# Substitutions in a minibinder against a Parvibaculum host attachment protein

The site on this host attachment protein from Parvibaculum posed a problem of mixed chemistry. A helix and its neighbouring loops offered small alanines, leucines and a tyrosine for nonpolar contact, but lysines, glutamates and an arginine lay among them. A binder had to cover the greasy patches while accommodating charges of both signs.

Target sequence: MKPPHIWIVVADGETARFFSAHGRTAKLDPGVPYELRMINPPSREQGTERPGRGHESVGQLRHSVQPRVDPHREAKRTFAEEIAELLYGKTREDAFDELIIAAPPKMLGDLRDALDEKTKERVKAELHKDLTKLTPVELHAYLTAELWR

Starting binder, 69 residues: GPSEEDREIFFALPALLARLLEEGSGESLMIEIARALMENRERFRRFWEEDPEAARILEIAERIFEENQ

Computed backbone of the complex, before any changes:
Amino acid sequence: MKPPHIWIVVADGETARFFSAHGRTAKLDPGVPYELRMINPPSREQGTERPGRGHESVGQLRHSVQPRVDPHREAKRTFAEEIAELLYGKTREDAFDELIIAAPPKMLGDLRDALDEKTKERVKAELHKDLTKLTPVELHAYLTAELWR
Amino acid sequence: GPSEEDREIFFALPALLARLLEEGSGESLMIEIARALMENRERFRRFWEEDPEAARILEIAERIFEENQ
């Protein structure tokens, strides 16, 4: 029986890092094609316009009071939604068998709200911790101690 | 028998706690790593007790763990 292909996502509100491993006790792949850093840019507030109906200012573009014919006025996705979209694509490609997610409680809740059901079914563990500062070896050691006894 | 990779894992947690102590931040993570060390000390005892730096870190981890019971 071959070991599962496991993806580990460690995230906070500013960054996300993706790692893979084969088997629960295997060392994290040092050449993982998807050690990917996603950087959550600071919320950009467009200059405040005097619209007839204001959008919420934070994280949204503000425009004139003209009718909504400009497709650029769509709401910006949250960081959790961007992460979830990437994971959705990888789930459809069968890029992993199991998923571990580590993030602070608010971020983890946002991720759970954004993930599709197929991806959620692959989540084997959730760690309510910001592990974005750990090296791959440190992350592997932590997961071995906490999950893979 | 343990491989070189297994030895890296054996010592990574003590080294991590040492790094967190040196940085002076991440108190919540320090407490969690200290707990993990104490919960696994018997599992890795012969490797950690034979290494002076790991042994020193385990003494600190024990204190952190006891203070946060």

All structures and binding effects described here were computed, and however reasonable they look, none was measured.

The starting model met the target with two helices. From the first, binder Ile9, Ala12, Leu13 and Leu16 made nonpolar contacts, flanked by salt bridges from Glu8 to target Lys27 and from Arg19 to target Glu138. The second ran alongside target Leu134, Lys129, Tyr142, Ala145 and Arg149. Each step made one substitution in the current lead, the best design up to that point, and was judged against it.

Step 1. Leu29Tyr — predicted call: worse. Binder Leu29, on the second helix, had rested against Leu134 in a target loop. With tyrosine there, no reliable binding arrangement emerged. The larger ring and its polar hydroxyl may have suited this nonpolar spot poorly, and the starting design remained the current lead.

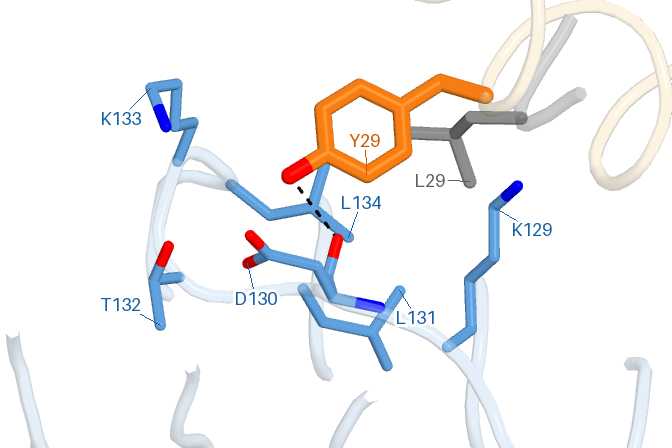
Leu29Tyr near target Lys129, Leu131 and Leu134, with the old side chain in gray, the new one in orange and target residues in blue. Here and below, any dashes link polar atoms that lie close in one sampled model; only those that persist from model to model count as bonds in the text.

Step 2. When the binder underwent Glu32Arg, its complex was predicted to form far less readily. Glu32, also on the second helix, had made a salt bridge with target Lys129 while lying close to the like charge of target Glu146. The arginine variant could not be placed with confidence. Reversing the charge presumably turned attraction to the lysine into repulsion, and the substitution was dropped.

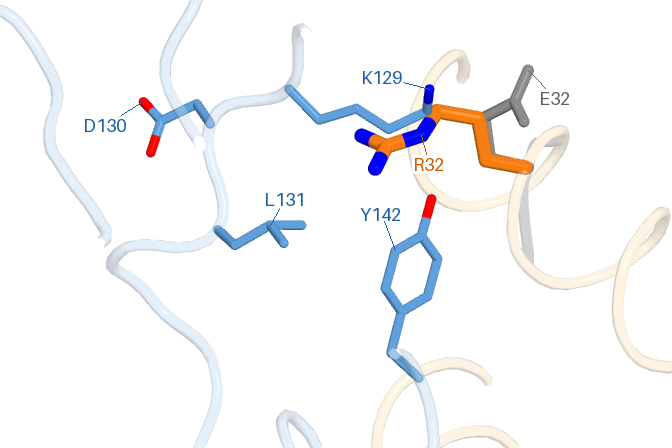
Glu32Arg, laid onto the earlier design's pose, with target Lys129, Leu131 and Tyr142.

Step 3. What Leu13Ala produced was much weaker predicted binding. From the first helix, Leu13 had covered Ala141 and Tyr142 on the target helix, and the variant had no dependable pose. A methyl group probably could not reach across to that surface, leaving a gap. Leucine stayed.

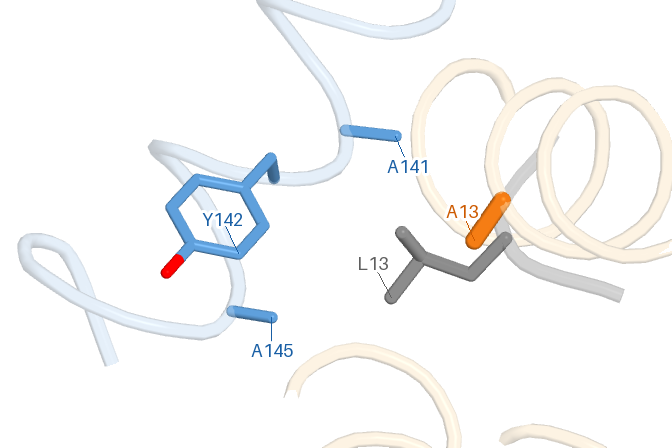
Leu13Ala, laid onto the earlier design's pose, with target Ala141, Tyr142 and Ala145.

Step 4. Arg19Tyr — computed call: far worse. Binder Arg19, on the first helix, had hydrogen-bonded to the backbone of target Lys133 and paired with target Glu138. Tyrosine has neither the positive charge nor the several hydrogen-bond donors of arginine, which may explain why its complex was left unresolved. Arginine was kept.

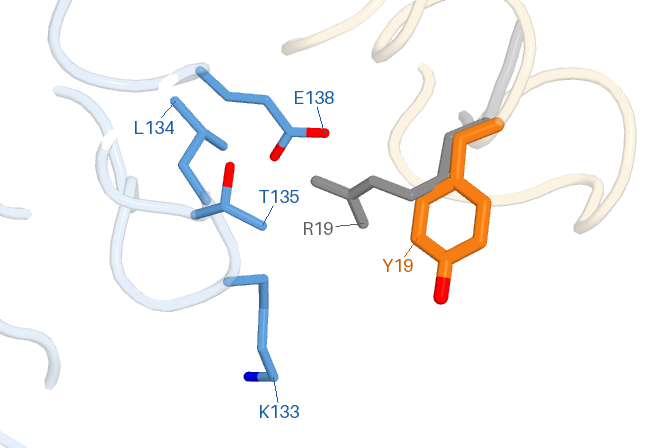
Arg19Tyr, laid onto the earlier design's pose, with target Lys133, Leu134 and Glu138.

Step 5. With Leu29Ile in the binder, the complex was expected to form far less readily. No trustworthy model was obtained to show what became of the contact with target Leu134. Isoleucine matches leucine in size and greasiness but branches nearer the backbone and favors helices less, so shape appeared to matter here. The current lead was unchanged.

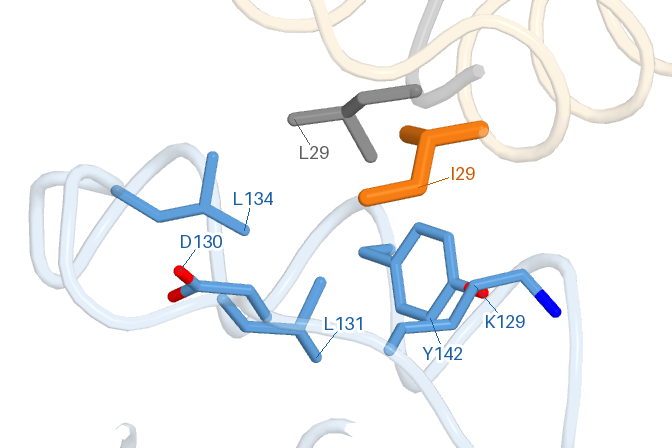
Leu29Ile with target Lys129, Leu131, Leu134 and Tyr142.

Step 6. Arg43Trp produced much weaker modelled binding. Binder Arg43, far along the second helix, had lain against target Arg149, as arginines can despite their shared charge. Tryptophan might in principle stack on an arginine too, but this variant gave no convincing pose and was set aside.

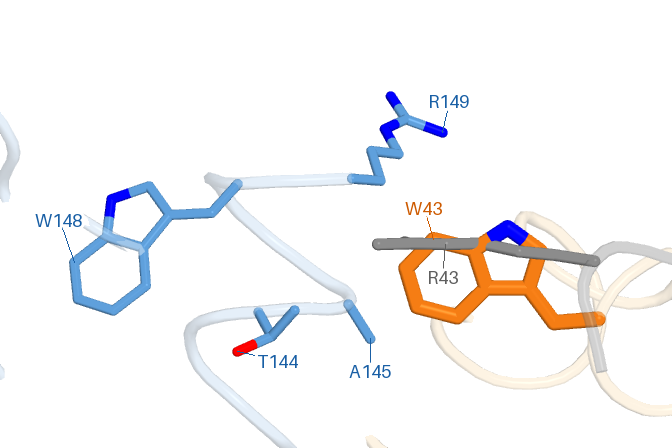
Arg43Trp with target Ala145, Trp148 and Arg149.

Step 7. Arg43Leu — predicted call: far worse. A smaller nonpolar residue beside target Arg149 also left the binder's placement uncertain. Both replacements removed a charged, water-friendly side chain, but the original contact hardly explained losses this large. The starting design still stood.

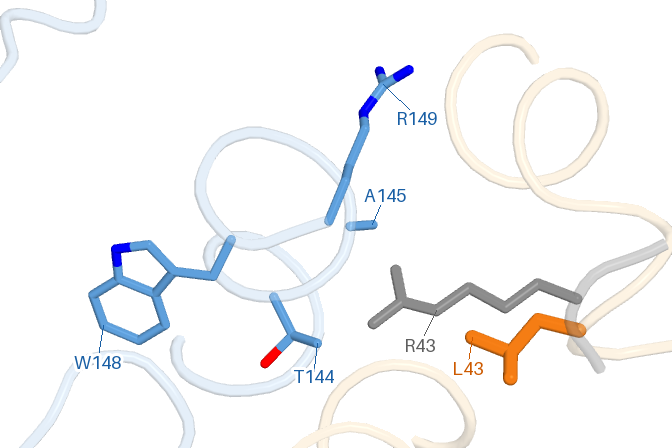
Arg43Leu, laid onto the earlier design's pose, with target Ala145, Trp148 and Arg149.

Step 8. When the binder underwent Glu32Asp, its complex was predicted to form more readily. Aspartate kept the salt bridge to target Lys129 and added a hydrogen bond to target Tyr142, although Glu146 remained nearby. The shorter side chain seemingly held its carboxylate where it could serve both partners. Elsewhere, binder Ile33 left Tyr142, binder Arg43 came off Arg149, and binder Glu39 no longer sat near the like charge of Glu146. This variant became the current lead.

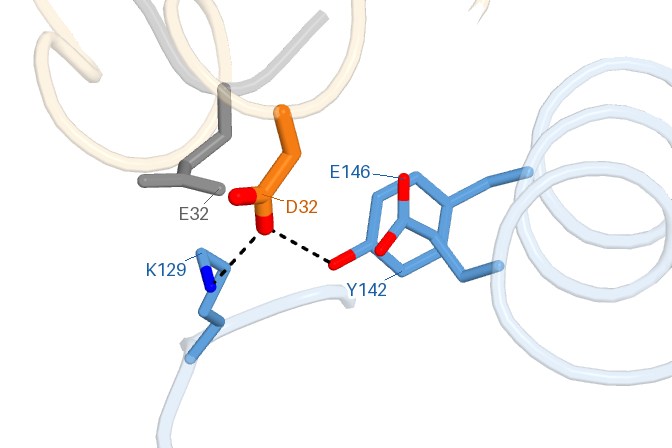
Glu32Asp with target Lys129, Tyr142 and Glu146.

Step 9. What Pro14Ala produced was tighter predicted binding. Neither residue at this first-helix position made lasting contact with the target. Proline lacks the backbone hydrogen that a helix uses for bonding, so alanine may have helped indirectly by steadying the helix. Binder Glu8 regained its salt bridge to target Lys27, while binder Ile9 lost touch with target His140. The substitution was carried forward alongside Asp32.

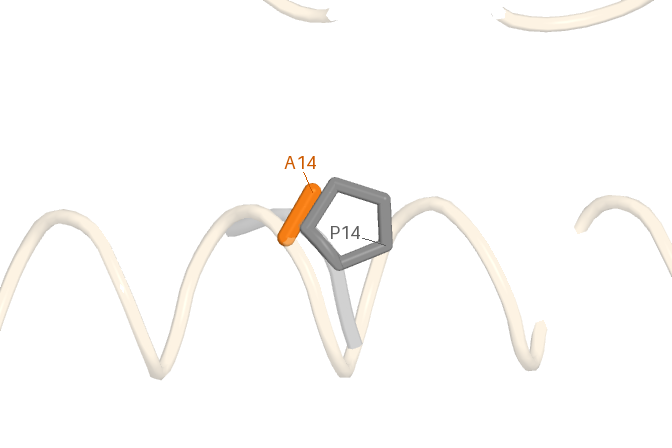
Pro14Ala, with no target residue close enough to be drawn.

Step 10. Ile9Thr — modelled call: worse. In the current lead, binder Ile9 sat against target Ala141 and Thr144, whereas threonine only grazed them. The smaller, more polar side chain probably buried too little nonpolar surface. Isoleucine was retained.

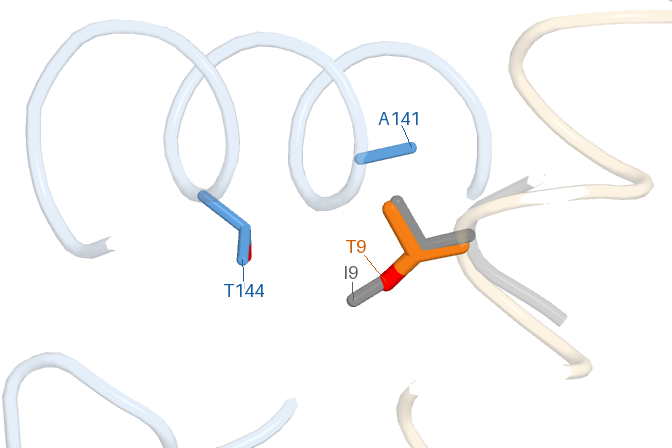
Ile9Thr with target Ala141 and Thr144.

Step 11. With Leu29Tyr, now made in the current lead, the complex was expected to form less readily. Binder Leu29 had by then settled against target Leu131 and Tyr142. The tyrosine variant bound in a different pose, its ring meeting target Lys27 and His140 and hydrogen-bonding to the histidine. The move suggested that tyrosine fitted the original site badly, and the variant was not kept.

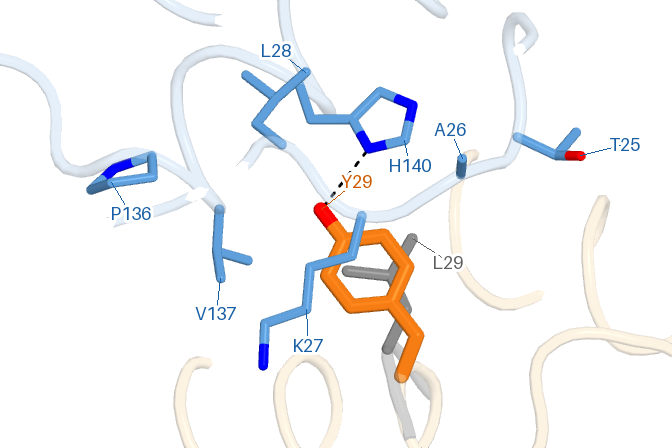
Leu29Tyr, with the old binder laid onto the new pose, near target Lys27, Val137 and His140.

Step 12. Asp32Val produced much weaker computed binding. Binder Asp32 had lain against target Tyr142, hydrogen-bonded to it and paired with target Lys129. Valine could supply neither polar interaction, and no credible pose was found. Removing the charge near target Glu146 was apparently poor compensation, so aspartate stayed.

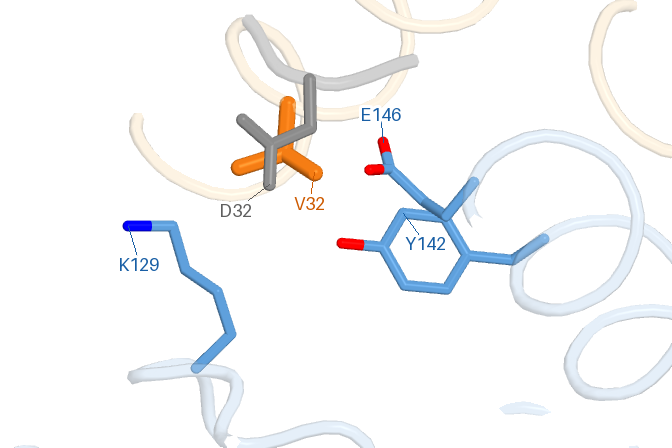
Asp32Val with target Lys129, Tyr142 and Glu146.

Step 13. Ser28Ile — predicted call: about the same. Binder Ser28, early in the second helix, had touched and hydrogen-bonded to target Lys129. Isoleucine instead met target Lys27 in a different pose. Because the binder had moved, the tie did not show that serine was dispensable in the original arrangement. The current lead was retained.

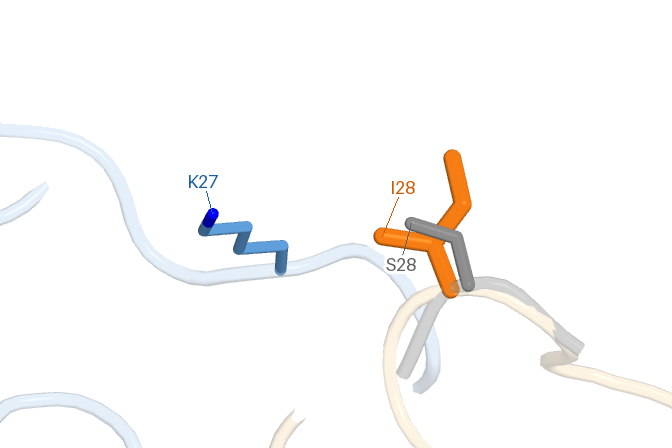
Ser28Ile, with the old binder laid onto the new pose, beside target Lys27.

Step 14. When the binder underwent Ala36Tyr, its complex was predicted to form more readily. From the second helix, Ala36 had scarcely reached target Ala145 and Glu146. Tyrosine lay against Ala145 and Arg149, and binder Leu29 gained contact with target Lys129. The ring probably filled unused space over the small alanine while offering the arginine a flat surface. This variant became the current lead.

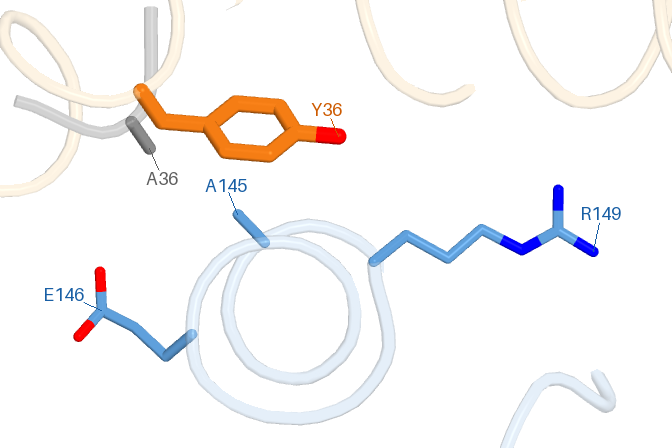
Ala36Tyr with target Ala145, Glu146 and Arg149.

Step 15. What Leu16Arg produced was much weaker predicted binding. Binder Leu16, on the first helix, had nestled against target Leu134 and Glu138. Although the glutamate was a possible partner for arginine, the variant yielded no reliable complex. The position seemed to need nonpolar cover for Leu134 more than another charge, and leucine was kept.

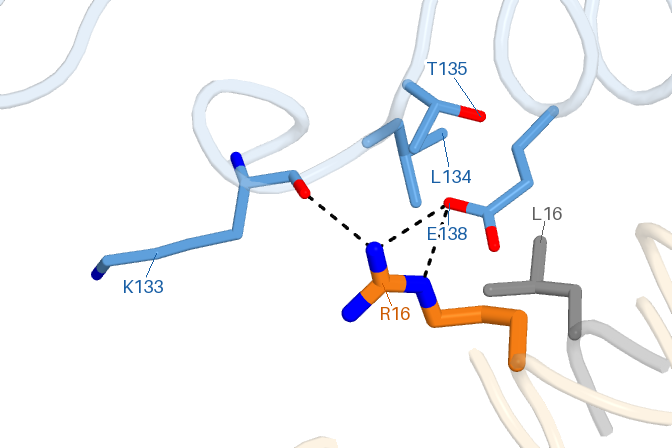
Leu16Arg with target Lys133, Leu134 and Glu138.

Step 16. Tyr36Leu — computed call: worse. Leucine kept contact with target Ala145 and reached Tyr142 and Glu146, but gave up Arg149. Binder Arg35 gained a salt bridge to Glu146 and Ile33 returned to Tyr142, while target Lys129 exchanged close contact with binder Ser28 and Leu29 for Asp32. These gains apparently did not replace the ring against the arginine, and tyrosine stayed.

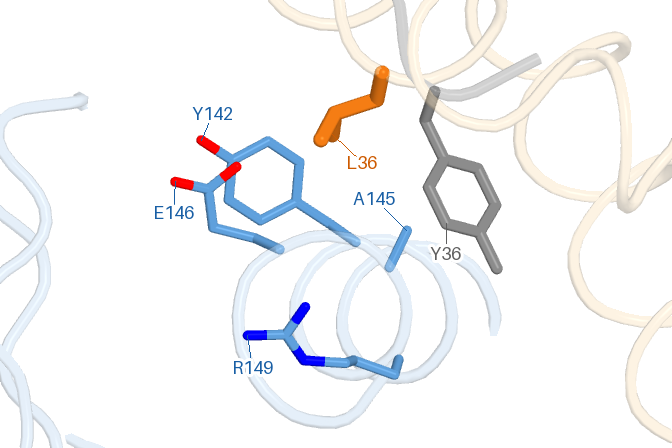
Tyr36Leu with target Tyr142, Ala145, Glu146 and Arg149.

Step 17. With Tyr36Arg in the binder, the complex was expected to form far less readily. The new arginine touched target Ala145 and Trp148 and made a salt bridge with Glu146, but it put a positive charge near target Arg149, where the ring had been. Binder Ile9 and Leu13 also reached Trp148, while Ser28 and Leu29 lost their hold on target Lys129. Repulsion and this rearrangement plausibly outweighed the new salt bridge. The variant was dropped.

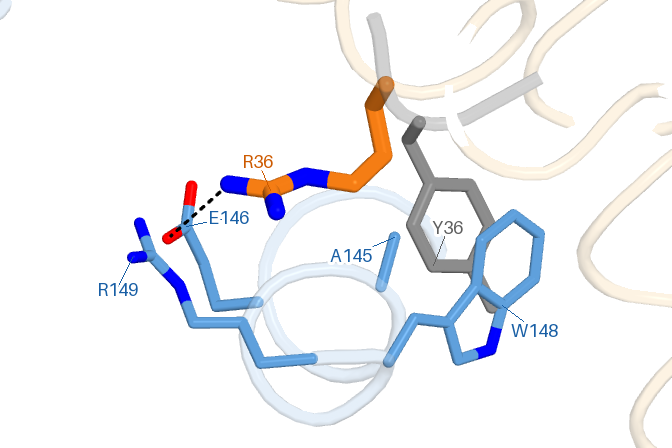
Tyr36Arg with target Ala145, Glu146, Trp148 and Arg149.

Step 18. Leu29Phe produced weaker modelled binding. Phenylalanine met the same target residues as leucine, namely Lys129, Leu131 and Tyr142, but neighbouring binder Ser28 lost its contact and hydrogen bond with Lys129. The ring may have crowded that loop. As with tyrosine and isoleucine, leucine's shape seemed the better fit, and it was retained.

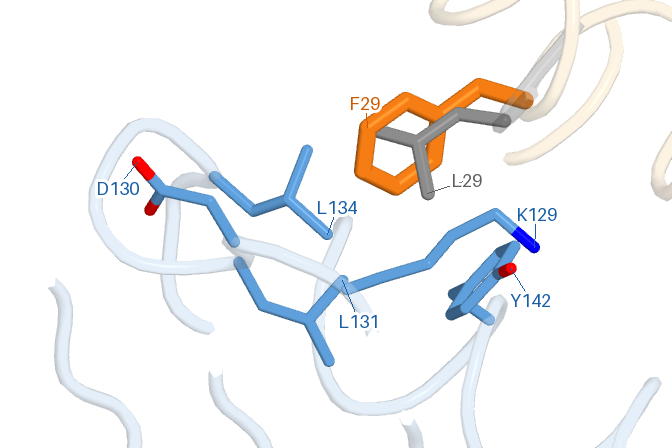
Leu29Phe with target Lys129, Leu131 and Tyr142.

Step 19. Asp32Glu — predicted call: far worse. Binder Asp32 had linked target Lys129 and Tyr142 while touching Glu146, and restoring the original glutamate left the pose undetermined. The charge was identical, so the extra methylene probably carried the carboxylate out of position. Aspartate was kept.

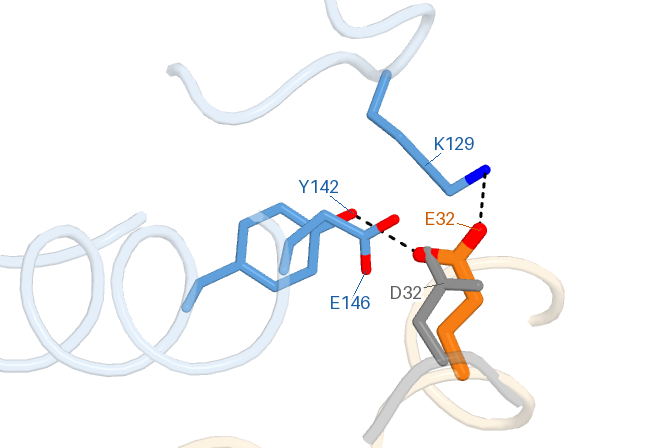
Asp32Glu with target Lys129, Tyr142 and Glu146.

The best design overall was the one from step 14, carrying Pro14Ala, Glu32Asp and Ala36Tyr. It was predicted to bind far better than the starting design, and its interface was modelled with confidence.

Final binder: GPSEEDREIFFALAALLARLLEEGSGESLMIDIARYLMENRERFRRFWEEDPEAARILEIAERIFEENQ

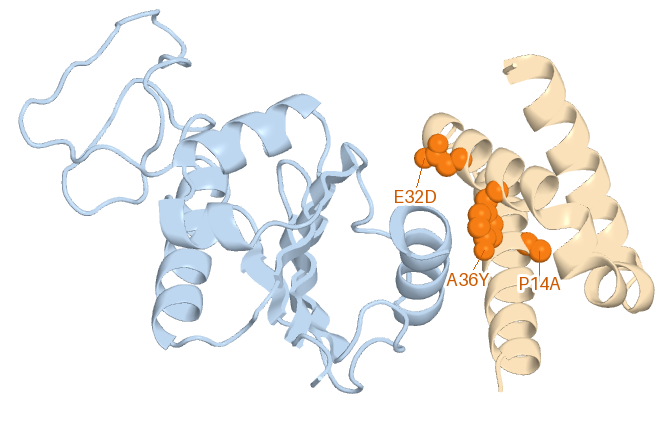
The whole final complex, with the target in pale blue, the binder in pale orange and the side chains that differ from the start as orange spheres.

For this target, the predictions favored a first helix with substantial nonpolar side chains: binder Ile9 on target Ala141 and Thr144, Leu13 on Ala141, and Leu16 on Leu134 and Glu138. They also favored Arg19, which engaged target Glu138 and the Lys133 backbone, and alanine over proline at binder position 14, away from the interface. Binder Glu8 paired with target Lys27, though it was never varied.

On the second helix, they favored leucine at position 29 against target Lys129, Leu131 and Tyr142, a short acid at 32 joining Lys129 and Tyr142, and tyrosine at 36 over Ala145 and Arg149. Ser28 added a hydrogen bond to Lys129, of unsettled value. Arginine was preferred to nonpolar residues at 43 in the starting design, for unclear reasons, and ended merely near the like charge of target Arg149.

The predictions argued against shrinking binder residues 9 or 13, removing the arginine at 19, placing rings or isoleucine at 29, lengthening or neutralizing the acid at 32, and putting arginine at 16, 32 or 36, even with a target glutamate close by.